Changing side chains on a minibinder against a Chloroflexota DUF59 domain-containing protein

Target sequence: MTEAITQDNVMQMISQIEHPEIARTLVQLGMIQEVKYNQEEKEAILTLAFPIANIPESVRNYIANDIYQALQTKGVGLKVYLSVMDDQTRAKFMAQSQAYWKL

Starting 70-residue binder: SKEEIDIENAIFAENPKKYTAKELKKKIEEYEEAIEKAKRENSEEHFILLAFGSRLYRILKRAYEEKERQ

A model of the two together, with the target as the first chain:
Amino acid sequence: MTEAITQDNVMQMISQIEHPEIARTLVQLGMIQEVKYNQEEKEAILTLAFPIANIPESVRNYIANDIYQALQTKGVGLKVYLSVMDDQTRAKFMAQSQAYWKL
Amino acid sequence: SKEEIDIENAIFAENPKKYTAKELKKKIEEYEEAIEKAKRENSEEHFILLAFGSRLYRILKRAYEEKERQ
Repeated sequence: MTEAITQDNVMQMISQIEHPEIARTLVQLGMIQEVKYNQEEKEAILTLAFPIANIPESVRNYIANDIYQALQTKGVGLKVYLSVMDDQTRAKFMAQSQAYWKL
Repeated sequence: SKEEIDIENAIFAENPKKYTAKELKKKIEEYEEAIEKAKRENSEEHFILLAFGSRLYRILKRAYEEKERQ
């Protein structure tokens, strides 16, 4: 074992994950909530928030897979829960996504 | 109250080669139906679905077309 992964390392890794279609990170879009790290299990636990309730399962899985792949580079596991954004967070998402949407 | 995503299923969805043509068609149609409904009902939802799913939709369509040629 070379170096132990800390909660701060996990938070930094998550903060750098970009949305596949918008030139913003998932954190900048308000999509990442309630991040916890279980050091003994080497597992991150987070809530992935969406601006609407009826996001298709394949779209939700697509975003969750991006997070999983990023954490897997350091051998960190992932547990993800879903939520729907409140009005303030959704407004932030809409403003950021409209300003930075990739074509 | 919060739904947990099945991460193993999420990883499988990123690998379109593991799906059959029928499975790919079903996923494509689910996305197309959601887009069409949103276009009629809610322009904000329409934009959100495009922003989240446009790249995935293109990947699934390409994979489906490749399987149909075989």

The site on the target includes a strand edge (Leu78 to Ser83), a helix face (Glu57 to Tyr68), loops around Glu21 and Phe50, and a largely hydrophobic stretch from Phe93 to Trp101. The structures here are modeled, so every effect on binding is a prediction, not a measurement.

Each mutant is made from and compared with the incumbent, the best design so far. At first that is the starting binder, which has no reliable placement on the target.

1. p.Lys2Arg leaves predicted binding about the same. The change keeps a positive charge in the binder's N-terminal loop, and neither version docks reliably enough to show contacts.

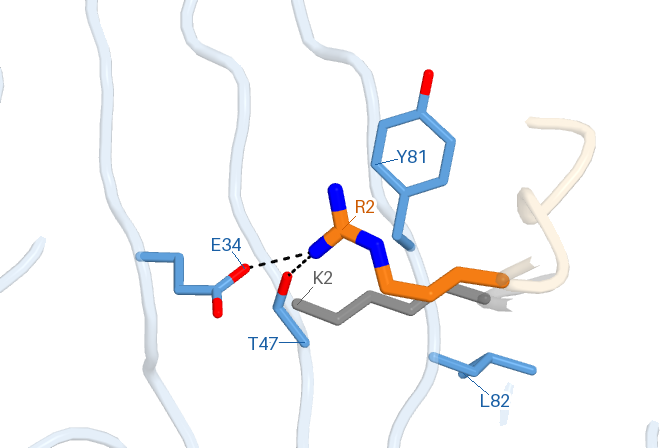
p.Lys2Arg, old side chain gray and new one orange, with target Glu34, Thr47, Tyr81 and Leu82 in blue. Throughout, dashed lines are the polar contacts of just the one model drawn; the text follows the consensus of the predictions, so the two can differ.

2. p.Lys2Ala with p.Glu3Asp makes no real difference to the calculation. Removing one charge and shortening the neighboring acid still leaves the binder's placement unresolved.

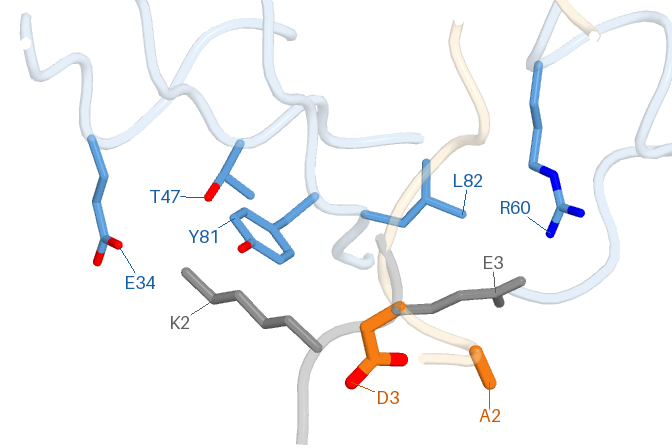
p.Lys2Ala and p.Glu3Asp with target Glu34, Thr47, Arg60, Tyr81 and Leu82.

3. With p.Lys2Glu, predicted affinity is essentially unchanged. Reversing the charge yields no dependable pose either, and the starting design remains the incumbent.

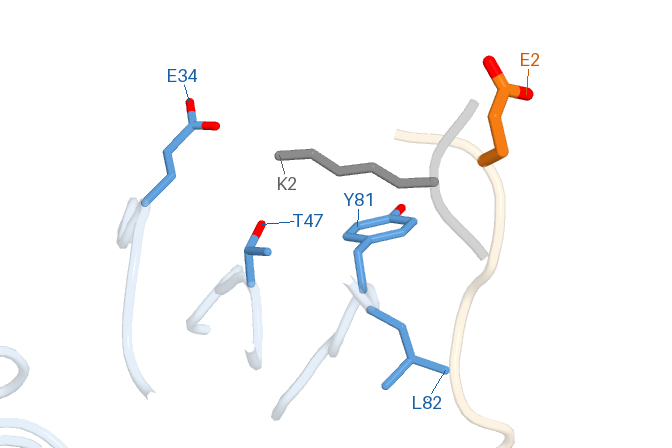
p.Lys2Glu with target Glu34, Thr47, Tyr81 and Leu82.

4. p.Lys27Leu with p.Ile35Val, both in binder helix 2, is favored by the calculation. A defined complex appears, in which Leu27 rests against target Glu57 and Ser58 while Val35 has no consistent partner. Leucine may suit that helix surface better than a flexible, charged lysine, but neither change is tested alone. Both carry forward.

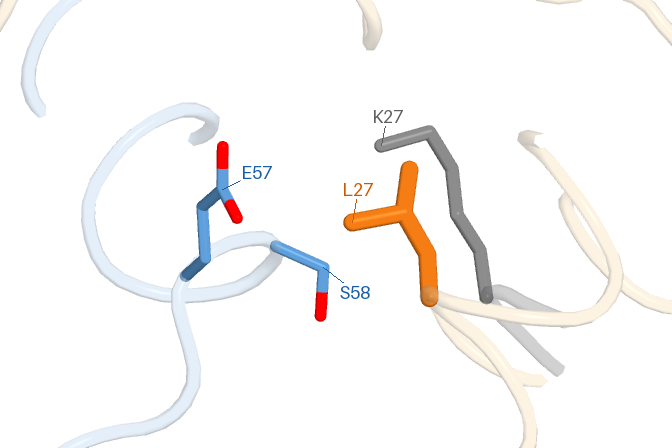
p.Lys27Leu with target Glu57 and Ser58.

5. p.Glu3Tyr with p.Glu30Tyr gives a far poorer predicted binder. In the incumbent, Glu3 forms a salt bridge with target Arg60 and pairs its backbone with target Leu82. Binder Glu30, in helix 2, lies against target Pro56 and hydrogen-bonds to the backbone of target Glu57, despite their like charges. The mutant loses its defined pose, and this pair alone cannot show which change is responsible.

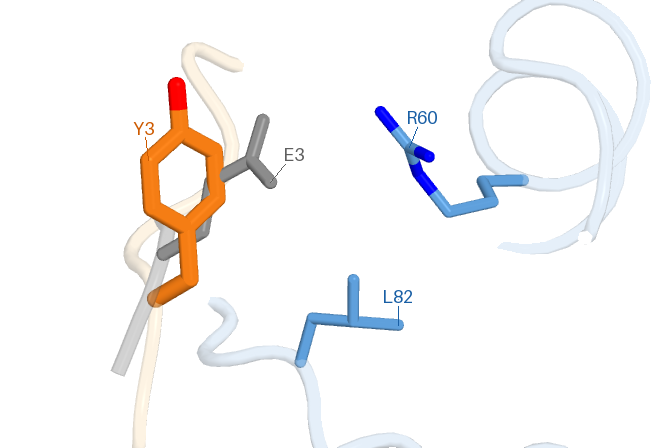
p.Glu3Tyr with target Arg60 and Leu82.

6. Predicted affinity decreases with p.Ile5His. Ile5, in the binder's N-terminal loop, nestles among target Ala64, Val80 and Leu82 and shares a backbone hydrogen bond with Val80. The mutant cannot be placed reliably, probably because a polar ring is a poor match for this aliphatic patch.

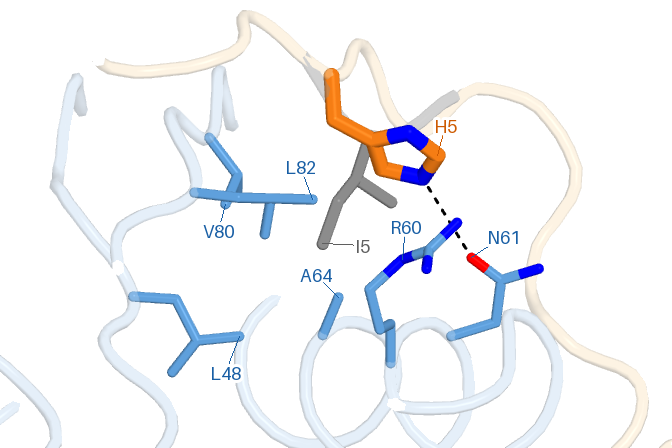
p.Ile5His with target residues including Ala64, Val80 and Leu82.

7. p.Lys2Thr with p.Gly53Lys is strongly disfavored by the calculation. Binder Lys2 makes a salt bridge to target Glu34, hydrogen-bonds to Thr47 and lies along Tyr81. Binder Gly53, in helix 3, just grazes target Glu21 and Val59. Docking becomes uncertain, which could reflect the lost salt bridge, crowding where glycine had no side chain, or both.

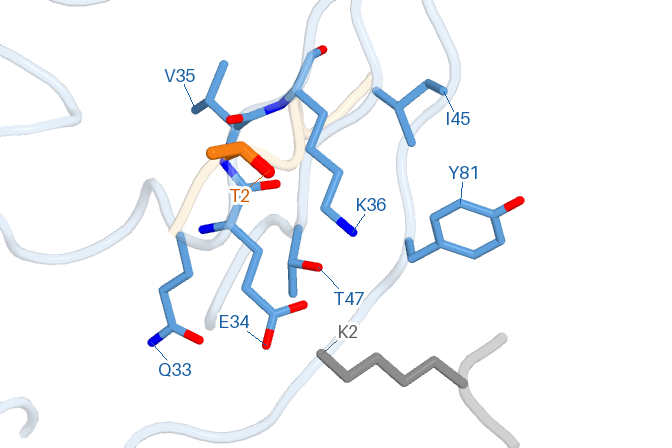
p.Lys2Thr laid onto the earlier design's pose, with target residues including Glu34, Thr47 and Tyr81.

8. Predicted binding is weaker for p.Leu27Ile with p.Leu56Arg. Binder Leu27 contacts target Glu57 and Ser58, while Leu56 in binder helix 3 covers target Ser58, Val59 and Tyr62. No clear pose survives. Burying a charge may be costly, though the β-branched isoleucine could also disturb helix 2.

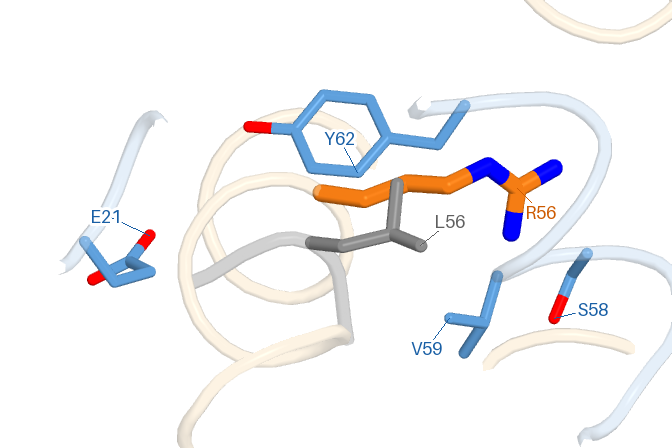
p.Leu56Arg with target Glu21, Ser58, Val59 and Tyr62.

9. p.Ile7Val with p.Arg55Glu is a poorer predicted binder. Ile7 in binder helix 1 touches target Tyr68, Leu78 and Val80. Arg55 in binder helix 3 hydrogen-bonds to target Tyr62 and, through its backbone, to Glu21. The mutant has no settled pose to inspect, but reduced packing and a new acid near target Glu21 are both possible causes.

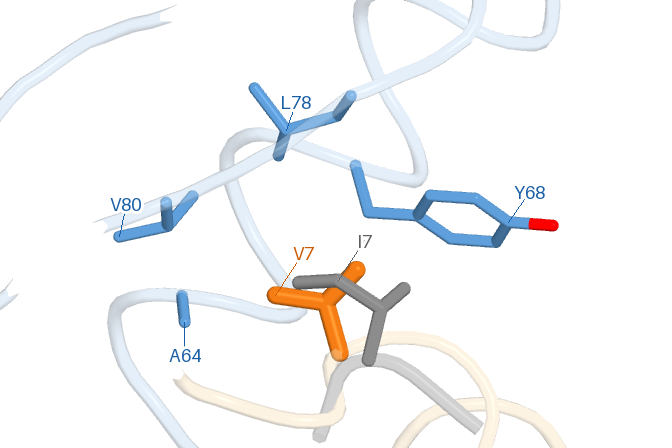
p.Ile7Val with target Ala64, Tyr68, Leu78 and Val80.

10. The calculation disfavors p.Glu4Lys with p.Phe52Tyr. Glu4 in the binder's loop leans on target Tyr81, and Phe52 in binder helix 3 occupies a mostly hydrophobic pocket that includes target His19, Met31, Phe50, Val59 and Phe93. Placement again becomes unreliable. The pocket may resist a buried hydroxyl, but the charge reversal cannot be excluded.

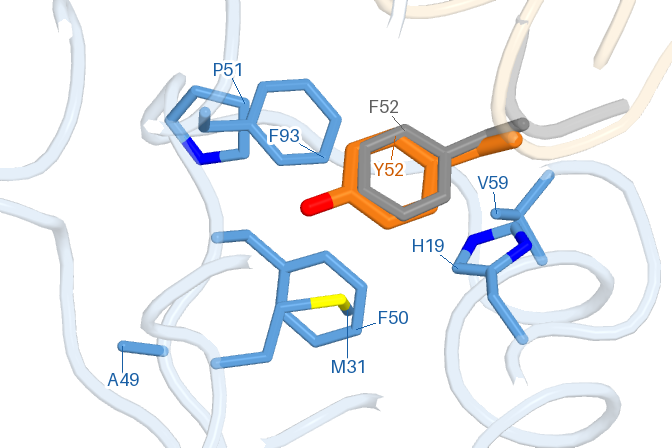
p.Phe52Tyr with target residues including His19, Met31, Phe50, Val59 and Phe93.

11. p.Asn9Ser has little effect on predicted affinity. Asn9 in binder helix 1 only brushes target Asn61, and serine makes no lasting contact, suggesting a peripheral position. Binder Leu27 also loses touch with target Glu57, without evident cost.

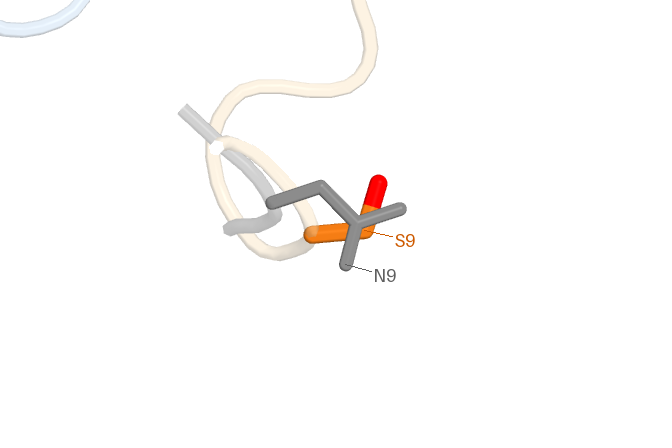
p.Asn9Ser, with no target residue near enough to draw.

12. p.Phe47Leu is about as good a predicted binder as the incumbent, which stays. Phe47 in binder helix 3 spreads over target Met94, Ser97, Gln98 and Trp101, whereas leucine scarcely reaches Met94 and Gln98. The ring may contribute little, or a new contact between binder Ala34 and target Pro56 may compensate.

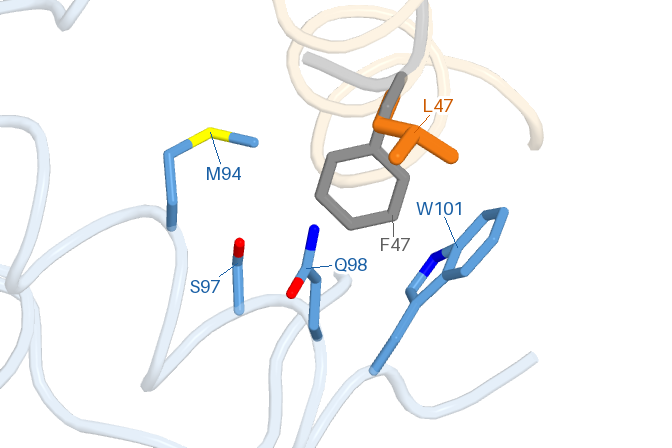
p.Phe47Leu with target Met94, Ser97, Gln98 and Trp101.

13. With p.Phe52Ile, predicted affinity increases greatly, making this the new incumbent. Phenylalanine reaches target His19, Met31, Phe50, Pro51, Ile55, Val59, Ile63 and Phe93. Isoleucine keeps only Val59 and Phe93, and binder Arg55 loses its hydrogen bond to target Tyr62. These losses do not explain the gain. Perhaps a smaller hydrophobic side chain lets helix 3 seat with less strain.

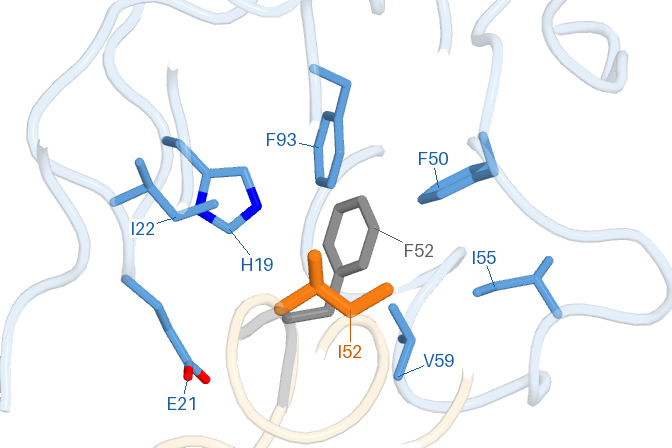
p.Phe52Ile with target residues including Phe50, Ile55, Val59 and Phe93.

14. Predicted binding is stronger with p.Glu14Gly, which also carries forward. Glu14 in binder helix 1 hydrogen-bonds to target Asn65, while glycine only skims Tyr62 and Asn65. Binder Ala13 replaces Phe12 against target Asn61, and binder Tyr31 gains contact with target Pro56. Removing the side chain may let the helices settle into a better fit.

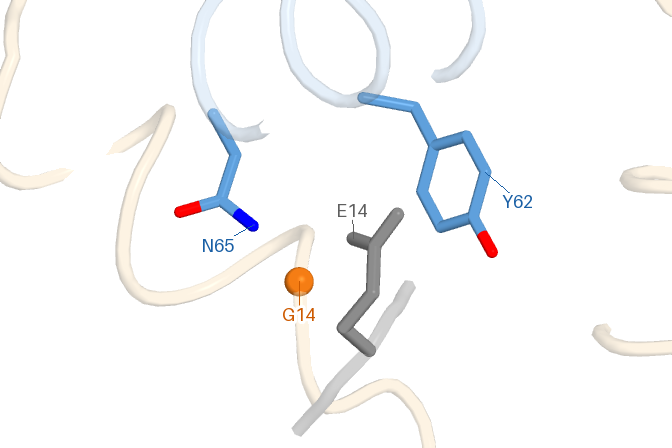
p.Glu14Gly with target Tyr62 and Asn65.

15. p.Lys2Ile with p.Glu3Tyr comes out roughly neutral in the calculation and is not kept. The salt bridges to target Glu34 and Arg60 vanish, as does the hydrogen bond to Thr47, and binder Ile2 hardly meets target Tyr81. Binder Tyr3 retains its packing and backbone hydrogen bond with target Leu82, suggesting that these matter more here than the charges.

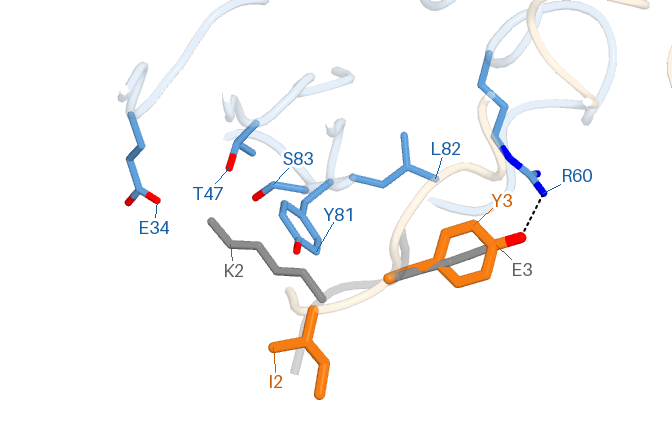
p.Lys2Ile and p.Glu3Tyr with target residues including Glu34, Arg60, Tyr81 and Leu82.

16. With p.Ala13Asp, predicted affinity decreases sharply. Ala13 in binder helix 1 sits against target Asn61, but aspartate meets Asn65 instead. Binder Ala10 loses target Ala64 and Asn65, and binder Ile11 loses target Tyr68, although binder Glu4 gains target Lys79. The larger, charged side chain likely disrupts a close fit between helices.

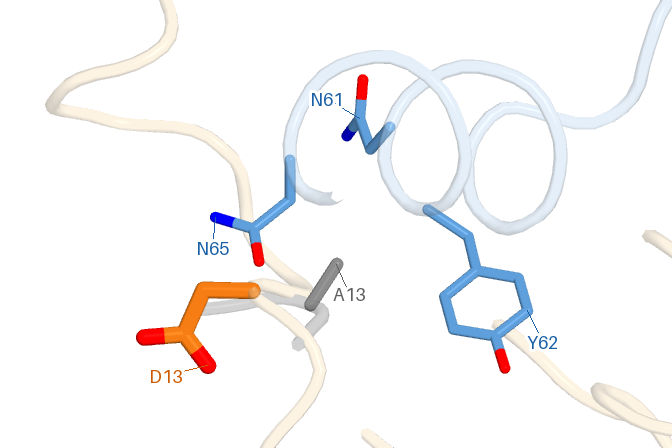
p.Ala13Asp with target Asn61, Tyr62 and Asn65.

17. p.Glu3Tyr alone leaves predicted binding about level. The backbone bond and packing with target Leu82 persist, while the bridge to target Arg60 goes, as does binder Lys2's packing against target Thr47. This points toward p.Glu30Tyr as the problem in mutant 5, though the incumbent has changed since then.

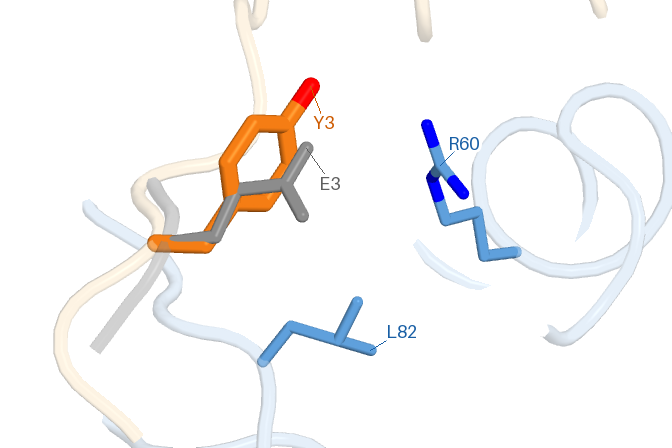
p.Glu3Tyr with target Arg60 and Leu82.

18. p.Glu4His is neither favored nor disfavored by the calculation. Either loop residue lies against target Tyr81, so this contact apparently needs no acid. Binder Lys2 again stops packing against target Thr47.

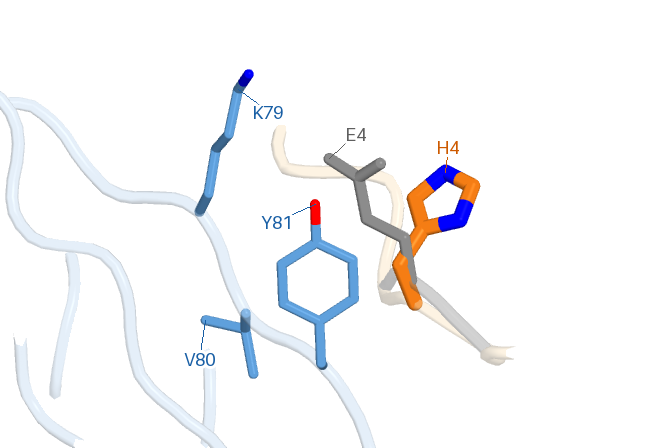
p.Glu4His with target Lys79, Val80 and Tyr81.

19. Predicted affinity holds about steady with p.Ile7Val alone, so the incumbent stays. The shorter side chain keeps target Tyr68 and gives up Leu78. That makes p.Arg55Glu the likelier cause in mutant 9, again allowing for the different background.

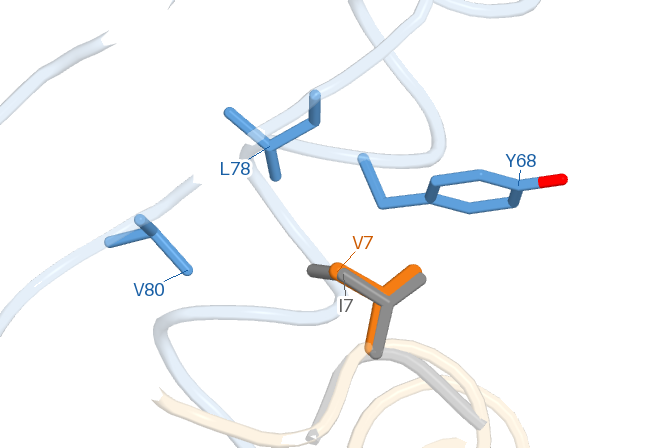
p.Ile7Val with target Tyr68, Leu78 and Val80.

The best design overall is mutant 14, carrying p.Glu14Gly, p.Lys27Leu, p.Ile35Val and p.Phe52Ile. It is a far better predicted binder than the start, with a confidently modeled interface.

Final sequence: SKEEIDIENAIFAGNPKKYTAKELKKLIEEYEEAVEKAKRENSEEHFILLAIGSRLYRILKRAYEEKERQ

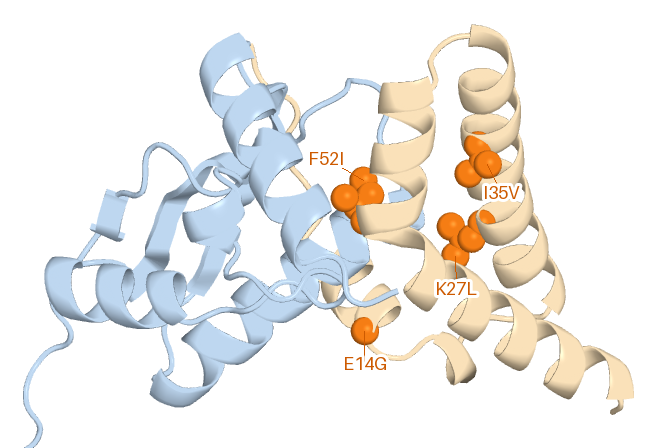
The final complex, with the target pale blue, the binder pale orange and side chains that differ from the start as orange spheres.

For this target, the predictions favor hydrophobic side chains of modest size along binder helix 3. The clearest case is isoleucine over phenylalanine at position 52, facing target Phe50, Val59 and Phe93. Binder Ile48 and Leu56 extend that packing, and the backbone of binder residues 53 to 56 hydrogen-bonds to target Glu21. On helix 2, the favored design sets Leu27, Glu30 and Tyr31 against the target stretch from Pro56 to Val59.

Toward the binder's N terminus, the predictions favor an aliphatic residue at position 5, backbone pairing with target Val80 and Leu82, and small residues at positions 13 and 14. Binder positions 2, 3, 4, 7, 9 and 47 each tolerate some substitution without predicted gain.

The calculations argue directly against histidine at binder position 5 and aspartate at 13. Tyrosine at 30 or 52, lysine at 53, glutamate at 55 and arginine at 56 also look worth avoiding, though the evidence against each comes only from paired changes.